# A two-helix minibinder against an ArsR/SmtB transcription factor

Our target is a metalloregulator from Metasolibacillus, a transcription factor of the ArsR/SmtB family. The sequence may cover just one domain.

Target: MAQTAEKYDVFQAIADPTRRQILQLLAHGNQPITNISAQFAISRTAVVKHLTVLEQAQLVAAEKKGREKIYTLHVEGLKEVEDWLQYFELFWDNKLLQLQRLVEE

The site is largely helical, with one part near each end of the target chain. We start from a 75-residue minibinder whose two helices are joined by an acidic loop.

Starting binder: SKLKKKKKKIKKLVKEMIKHSAENFNELKDILDEDDDDDDDEEAKKSLLELFSKLVSKKQRKLLPIVARFLKKNQ

A model of the two together, with the target as the first chain:
Amino acid sequence: MAQTAEKYDVFQAIADPTRRQILQLLAHGNQPITNISAQFAISRTAVVKHLTVLEQAQLVAAEKKGREKIYTLHVEGLKEVEDWLQYFELFWDNKLLQLQRLVEE
Amino acid sequence: SKLKKKKKKIKKLVKEMIKHSAENFNELKDILDEDDDDDDDEEAKKSLLELFSKLVSKKQRKLLPIVARFLKKNQ
């Protein structure tokens, strides 16, 4: 039974360079929304929209602490991207090794 | 000739690697275009595809010293 917000695809969530920069910021520690908004030359409304996309993709979570939302990075959400990239890199590394052996024969 | 046969094997392997990269690029593009591609941020999709293209280029650059070694060894 799906009563939660629709989950966004992780690849689509990280496609936007601003959203990637937000994730990089959160990798250095939890941040209140005011600090996140201050880092970018876009409106606070646009930052909130980005954070909503990231939250729906389960890449970040918000926790209310007093009057502010504190955002935390959830790296577990990046596993699908990590697995996809690892498959690509293993293929290339294996083929480069095969090429090297062929050259040395 | 033996050298001609080895050149064919190298060419085939490099061609396979380039084909695989193109297939992975198209897979990522399909993932990004799934369902709502007309309403999505095309600039954002291009940004991620560009990052992957840079990764592919980095891997492809590793071919140069290997091929150069082959050419030097067989002159």

The target offers an N-terminal patch around Phe11 and a long C-terminal stretch from Trp84 to Glu105. All structures and binding effects here are computed, and none is measured. Substitutions are always in the binder, and each trial is compared with the baseline, the best design so far.

## The edges and middle of the site

In trial 1, following Glu27Leu/Ile66His, the complex is predicted to be much less stable. Binder Glu27 hydrogen-bonds to and packs against target Trp84, which leucine hardly reaches. On helix 2, His66 keeps isoleucine's contacts with target Leu99 and Gln100 but loses Val103. A polar ring may suit that greasy patch poorly, though we cannot separate the two effects.

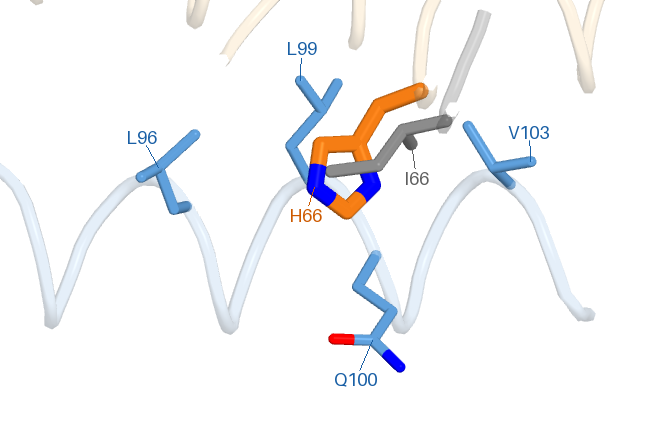
Ile66His near target Leu96, Leu99, Gln100 and Val103, with the old side chain gray, the new one orange and target residues blue. The close-ups each come from a single predicted structure, whose polar contacts are dashed; the text counts only contacts that most of the models share.

For trial 2, Met17Tyr/Asp40Glu/Lys73Arg, the prediction is a large loss of affinity. The binder gets no reliable placement, so we can only reason from the old contacts. Its Met17 lies against target Trp92, Lys95 and Leu96, where a rigid ring might not fit. Its Lys73 hydrogen-bonds to the target's C-terminal backbone, while Asp40 has no steady partner.

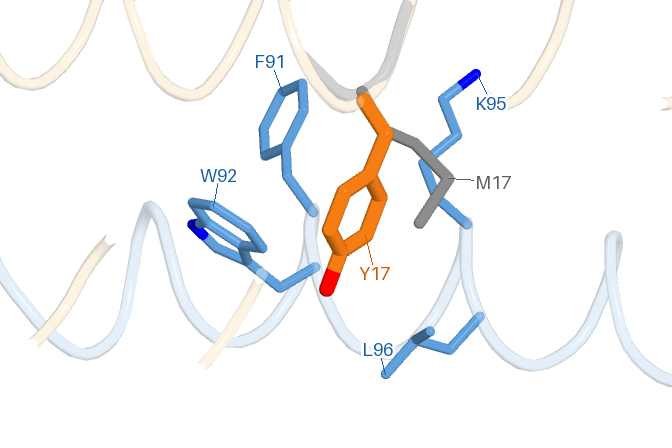
Met17Tyr beside target Phe91, Trp92, Lys95 and Leu96.

If His20Phe/Asp36Pro were made, as in trial 3, we would expect improved binding. Binder His20 touches target Tyr87 and Phe91; phenylalanine keeps both and adds Phe88 and Trp92. A nonpolar ring plausibly suits this aromatic cluster better. Loop position 36 has no steady contact either way, but neighboring Asp35 now reaches target Tyr8 and Gln12, so the proline may also contribute. Both substitutions enter the baseline.

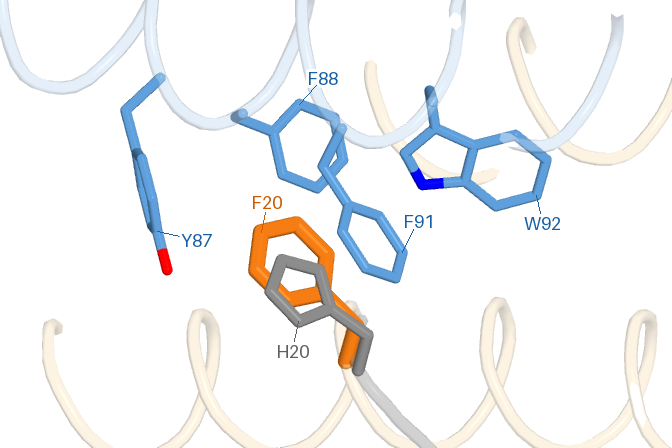
His20Phe among target Tyr87, Phe88, Phe91 and Trp92.

## Around the target's Glu89

Following Leu55Lys/Lys59Ile in trial 4, the modelled complex is less stable. Binder position 55 gives up target Phe88 for Leu85 and a salt bridge with Glu89. At position 59, isoleucine packs on target Phe88 and Trp92 but cannot make lysine's bridges to Glu89 and Asp93. Moving the charge one helical turn apparently does not repay what is lost.

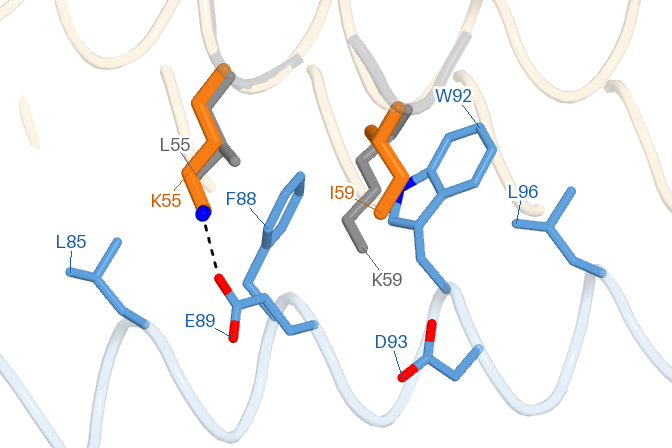
Leu55Lys/Lys59Ile with target Leu85, Phe88, Glu89, Trp92 and Asp93.

Trial 5 is Ala44Leu/Leu51Phe/Lys59Leu, and the predicted outcome is a steep drop in affinity. No trustworthy arrangement emerges. Larger side chains may crowd target Ala15 and Asp16 at binder position 44, and target Arg20 at position 51. Leucine at 59 also removes the charge facing the target's acidic pair.

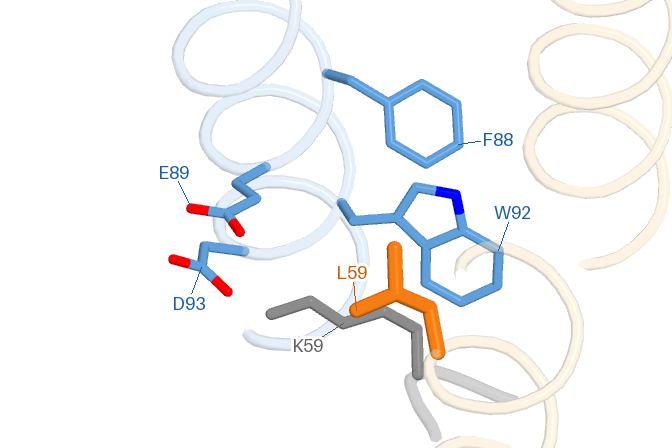
Lys59Leu near target Phe88, Glu89, Trp92 and Asp93.

With Glu27Lys/Glu34Lys/Leu55Asp, in trial 6, binding is expected to be compromised. Binder position 27 loses its faint contact with target Trp84, and position 34 still only grazes target Gln12. The likelier trouble is Asp55, which replaces packing against target Phe88 with a negative charge close to Glu89.

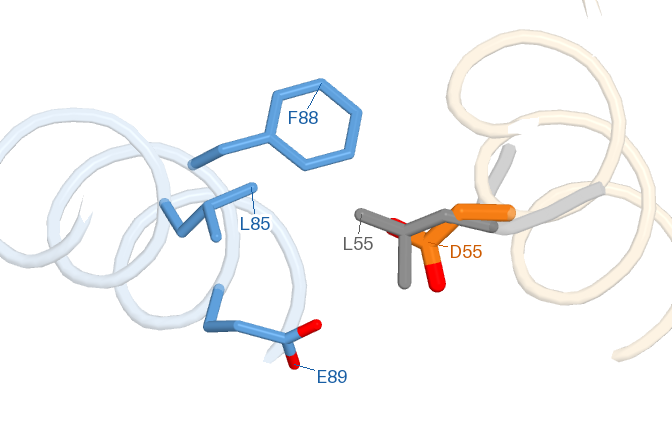
Leu55Asp beside target Leu85, Phe88 and Glu89.

## Helix 1 and the aromatic cluster

In trial 7, following Ile10Tyr/Phe20Lys/Ser47Val, the computed complex is far less stable. Its geometry is uncertain, but each substitution could do harm. Tyrosine adds bulk against target Leu99 and Leu102, lysine puts a charge among the target's aromatic rings, and valine cannot make serine's hydrogen bond to target Arg20.

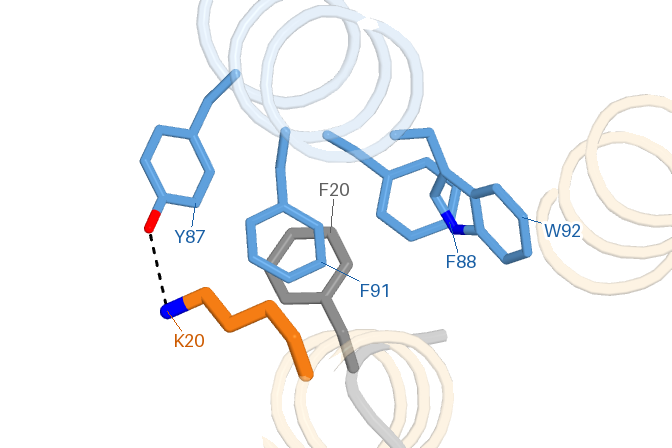
Phe20Lys with target Tyr87, Phe88, Phe91 and Trp92.

For trial 8, Met17Phe/Gln60Arg/Ile66Thr, the prediction is a major loss of affinity, again without a dependable structure. Binder positions 17 and 60 both touch target Trp92 in the baseline, and a ring or a long charged chain might disturb that fit. Threonine at 66 offers less nonpolar surface to target Leu99 and Val103.

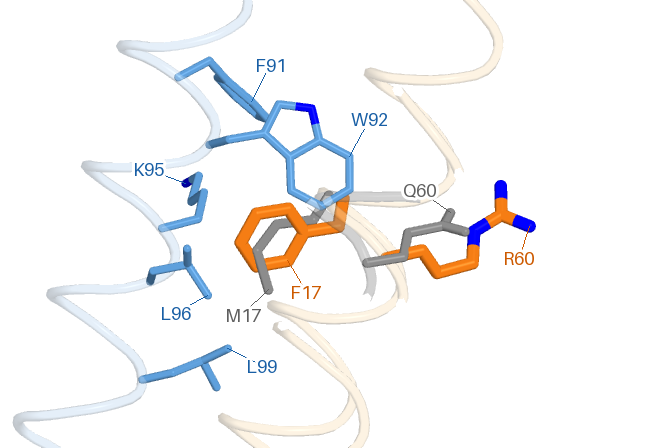
Met17Phe/Gln60Arg around target Trp92, Lys95 and Leu96.

Were we to make Met17Glu/Glu34Tyr/Leu55Met, trial 9, predicted binding would suffer badly. The binder's position is unresolved. Glutamate could in principle pair with target Lys95, but it brings a charge against Trp92. The other changes affect a glancing contact with target Gln12 and the packing on Phe88. All three replacements of binder Met17 accompany large predicted losses, suggesting a need for a flexible, nonpolar chain, although none is tested alone.

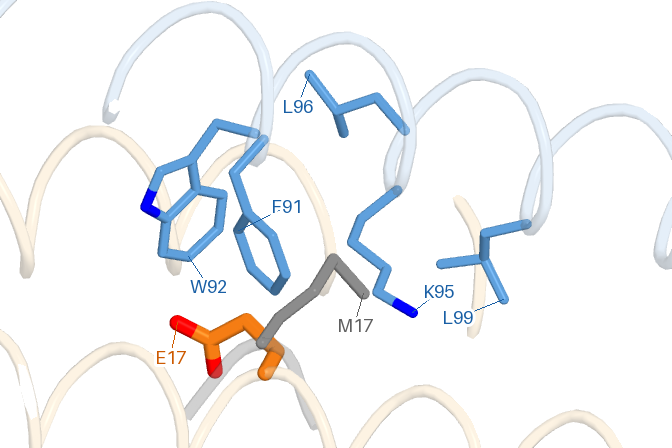
Met17Glu near target Phe91, Trp92, Lys95 and Leu96.

## The target's C-terminal end

Following Asn24Lys/Ile66Leu/Arg69Gln in trial 10, the complex is predicted to be more stable. Binder Lys24 packs on target Trp84 and Phe88, as asparagine did. Leu66 keeps target Leu99 and trades Val103 for Gln100, while Gln69 keeps Val103 but drops arginine's salt bridge to Glu104. The contacts do not clearly explain the gain; all three new residues do form helices readily, which may help. This becomes the baseline.

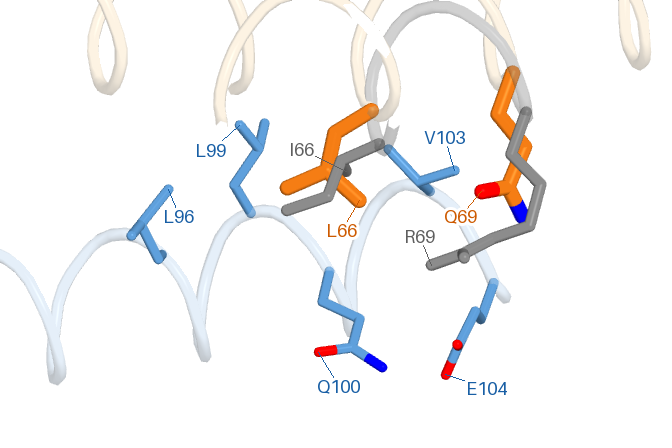
Ile66Leu/Arg69Gln facing target Leu99, Gln100, Val103 and Glu104.

Trial 11 is Ile10Val/Asp35Gly/Leu63Met, with a predicted gain of affinity. Binder Val10 still packs on target Leu99 and Leu102, Met63 still meets Trp92, and Gly35 largely lets go of Gln12. The new contacts lie elsewhere: binder Met17 reaches target Leu96, and binder Pro36 reaches target Tyr8. Perhaps the binder settles more closely as a whole. We carry all three forward.

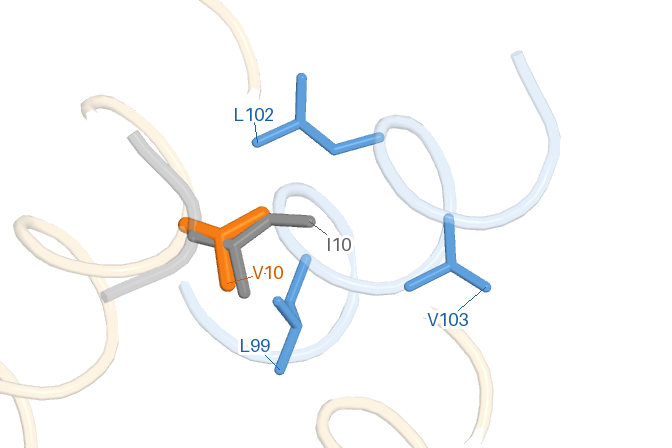
Ile10Val beside target Leu99, Leu102 and Val103.

## Helix 2 over the target's Trp92

If Lys59Phe/Lys62Tyr/Leu63's replacement Met63Phe were made, as in trial 12, we would expect severely compromised binding. Binder Phe59 packs on target Phe88, Glu89 and Trp92 but loses the salt bridge, and Tyr62 loosens lysine's contact with target Leu96. Phe63 adds target Leu96 and Leu99 to Trp92. Touching more residues is evidently not enough; three new rings so close together may fit awkwardly.

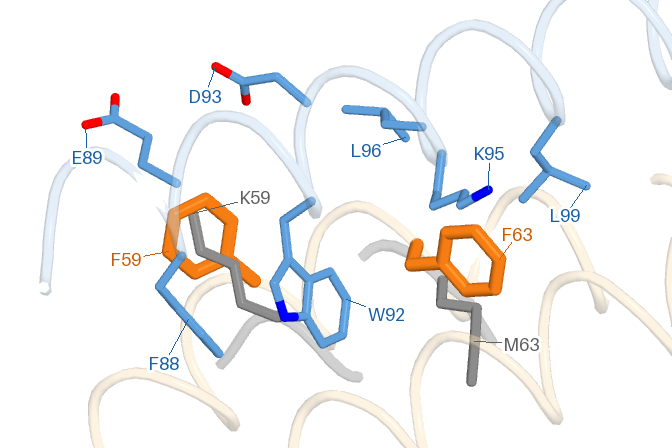
Lys59Phe/Met63Phe with target Phe88, Glu89, Trp92, Leu96 and Leu99.

In trial 13, following Glu34Asn/Lys59Tyr, the modelled complex is about equally stable. Binder position 34 still just brushes target Gln12. Tyr59 loses the salt bridge but lies against target Phe88, Glu89, Trp92 and Leu96. So the bridge appears dispensable, perhaps when a side chain combines broad packing with a polar tip. The baseline stays.

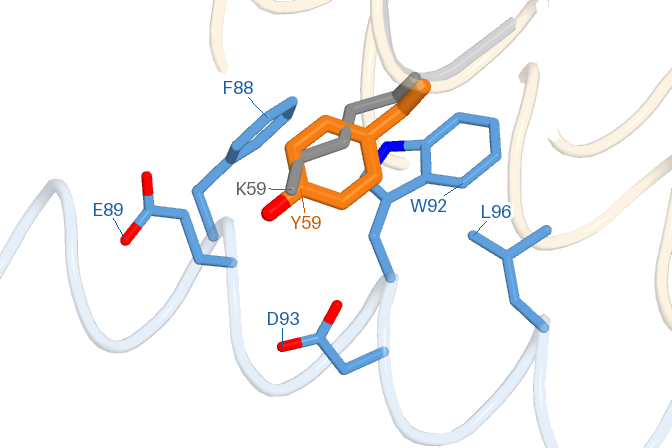
Lys59Tyr against target Phe88, Glu89, Trp92 and Leu96.

## From Phe88 to the target's N-terminal patch

For trial 14, Leu28Ile/Glu34Ile/Lys62Gln, the prediction is a loss of affinity. Binder Leu28 touches both target Phe11 and Trp84, spanning the two parts of the site, whereas isoleucine holds only Trp84. Positions 34 and 62 keep much the same contacts with target Gln12 and Leu96. The altered branching at 28 is a plausible cause, despite a few contacts gained elsewhere.

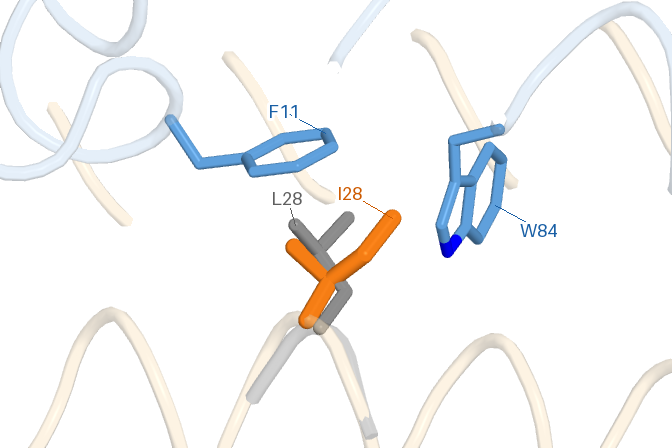
Leu28Ile with target Phe11 and Trp84.

With Phe20Leu/Leu55Arg, in trial 15, binding is expected to weaken. Binder Leu20 keeps three of the target's aromatic residues but misses Tyr87. Arg55 leaves target Phe88 for Leu85 and a salt bridge to Glu89, while binder Lys59 loses its own bridge to that glutamate. We seem to relocate a bridge and give up packing at both positions.

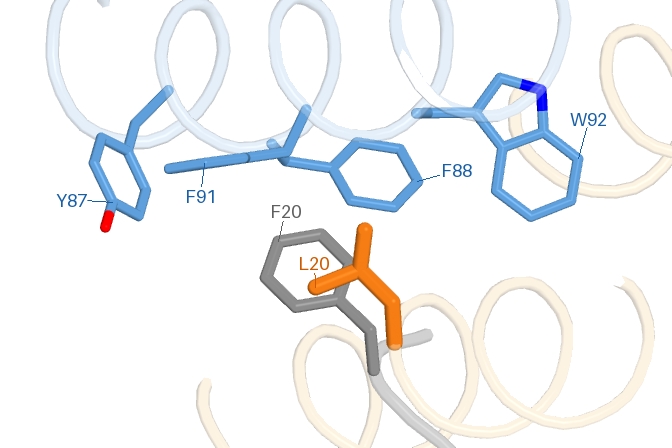
Phe20Leu among target Tyr87, Phe88, Phe91 and Trp92.

Following Glu27Gln/Leu32Pro/Lys59Thr in trial 16, the complex is predicted to be far less stable. Binder Gln27 keeps the hydrogen bond to target Trp84 without the packing. Pro32 makes a backbone hydrogen bond to target Gln12, but loses leucine's packing on Phe11 and Gln12 and may distort helix 1. Short Thr59 retains target Trp92 while losing Phe88 and Glu89.

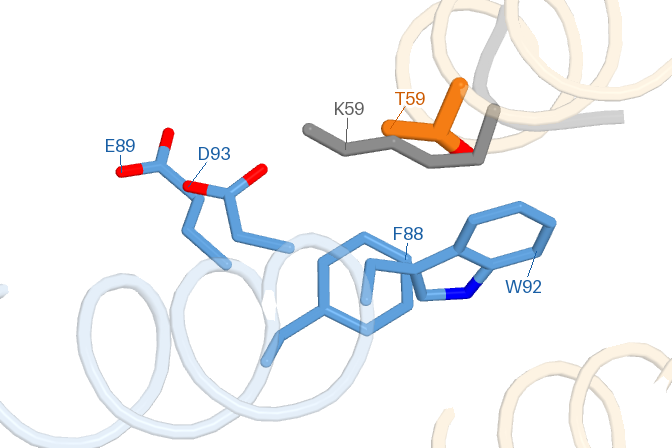
Lys59Thr near target Phe88, Glu89, Trp92 and Asp93.

Trial 17 is Glu27Gly/Glu34Asp, and predicted affinity is essentially unchanged. Binder Gly27 has no steady contact with the target, and Asp34 remains at the fringe of target Gln12. Glu27's hydrogen bond to target Trp84 therefore seems to matter little, which points suspicion in trial 1 toward Ile66His. We keep the baseline.

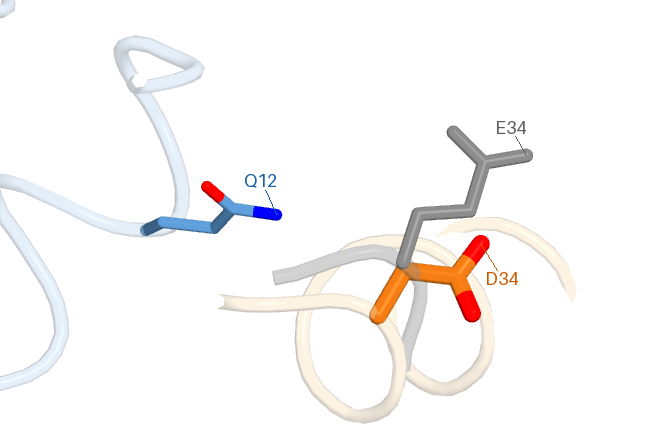
Glu34Asp beside target Gln12.

## What this target wants

The best design comes from trial 11 and carries Ile10Val/His20Phe/Asn24Lys/Asp35Gly/Asp36Pro/Leu63Met/Ile66Leu/Arg69Gln. It is predicted to bind far better than the start, with a confidently modelled interface.

Final binder: SKLKKKKKKVKKLVKEMIKFSAEKFNELKDILDEGPDDDDDEEAKKSLLELFSKLVSKKQRKMLPLVAQFLKKNQ

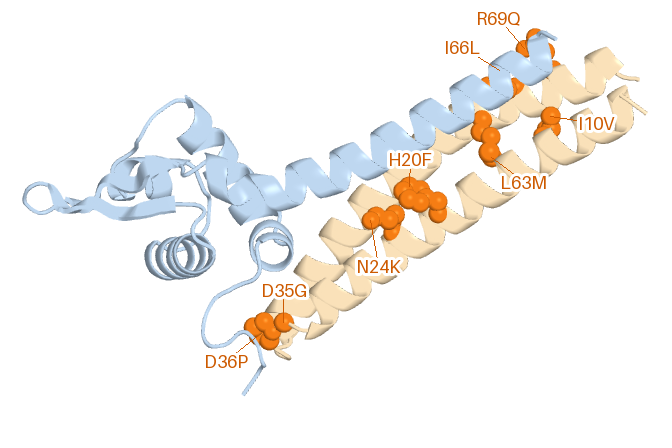
The final complex, with the target pale blue, the binder pale orange and side chains that differ from the start as orange spheres.

Since every trial combines substitutions, our advice on single positions is inference. The predictions favor a nonpolar core on the binder: phenylalanine at 20 in the target's aromatic cluster, methionine at 17 against Trp92, leucine at 55 on Phe88, and leucines at 28 and 32 on Phe11. They also favor modest aliphatic side chains at binder positions 10 and 66, flanking target Leu99, and methionine at 63.

Binder position 59 appears to want a long side chain with a polar tip, lysine or tyrosine, reaching target Phe88, Glu89 and Trp92. Positions 27 and 34 look tolerant. The predictions argue against rings at binder position 17, charges at 17, 20 or 55, polar residues at 66, proline at 32, and crowding helix 2 with bulky side chains.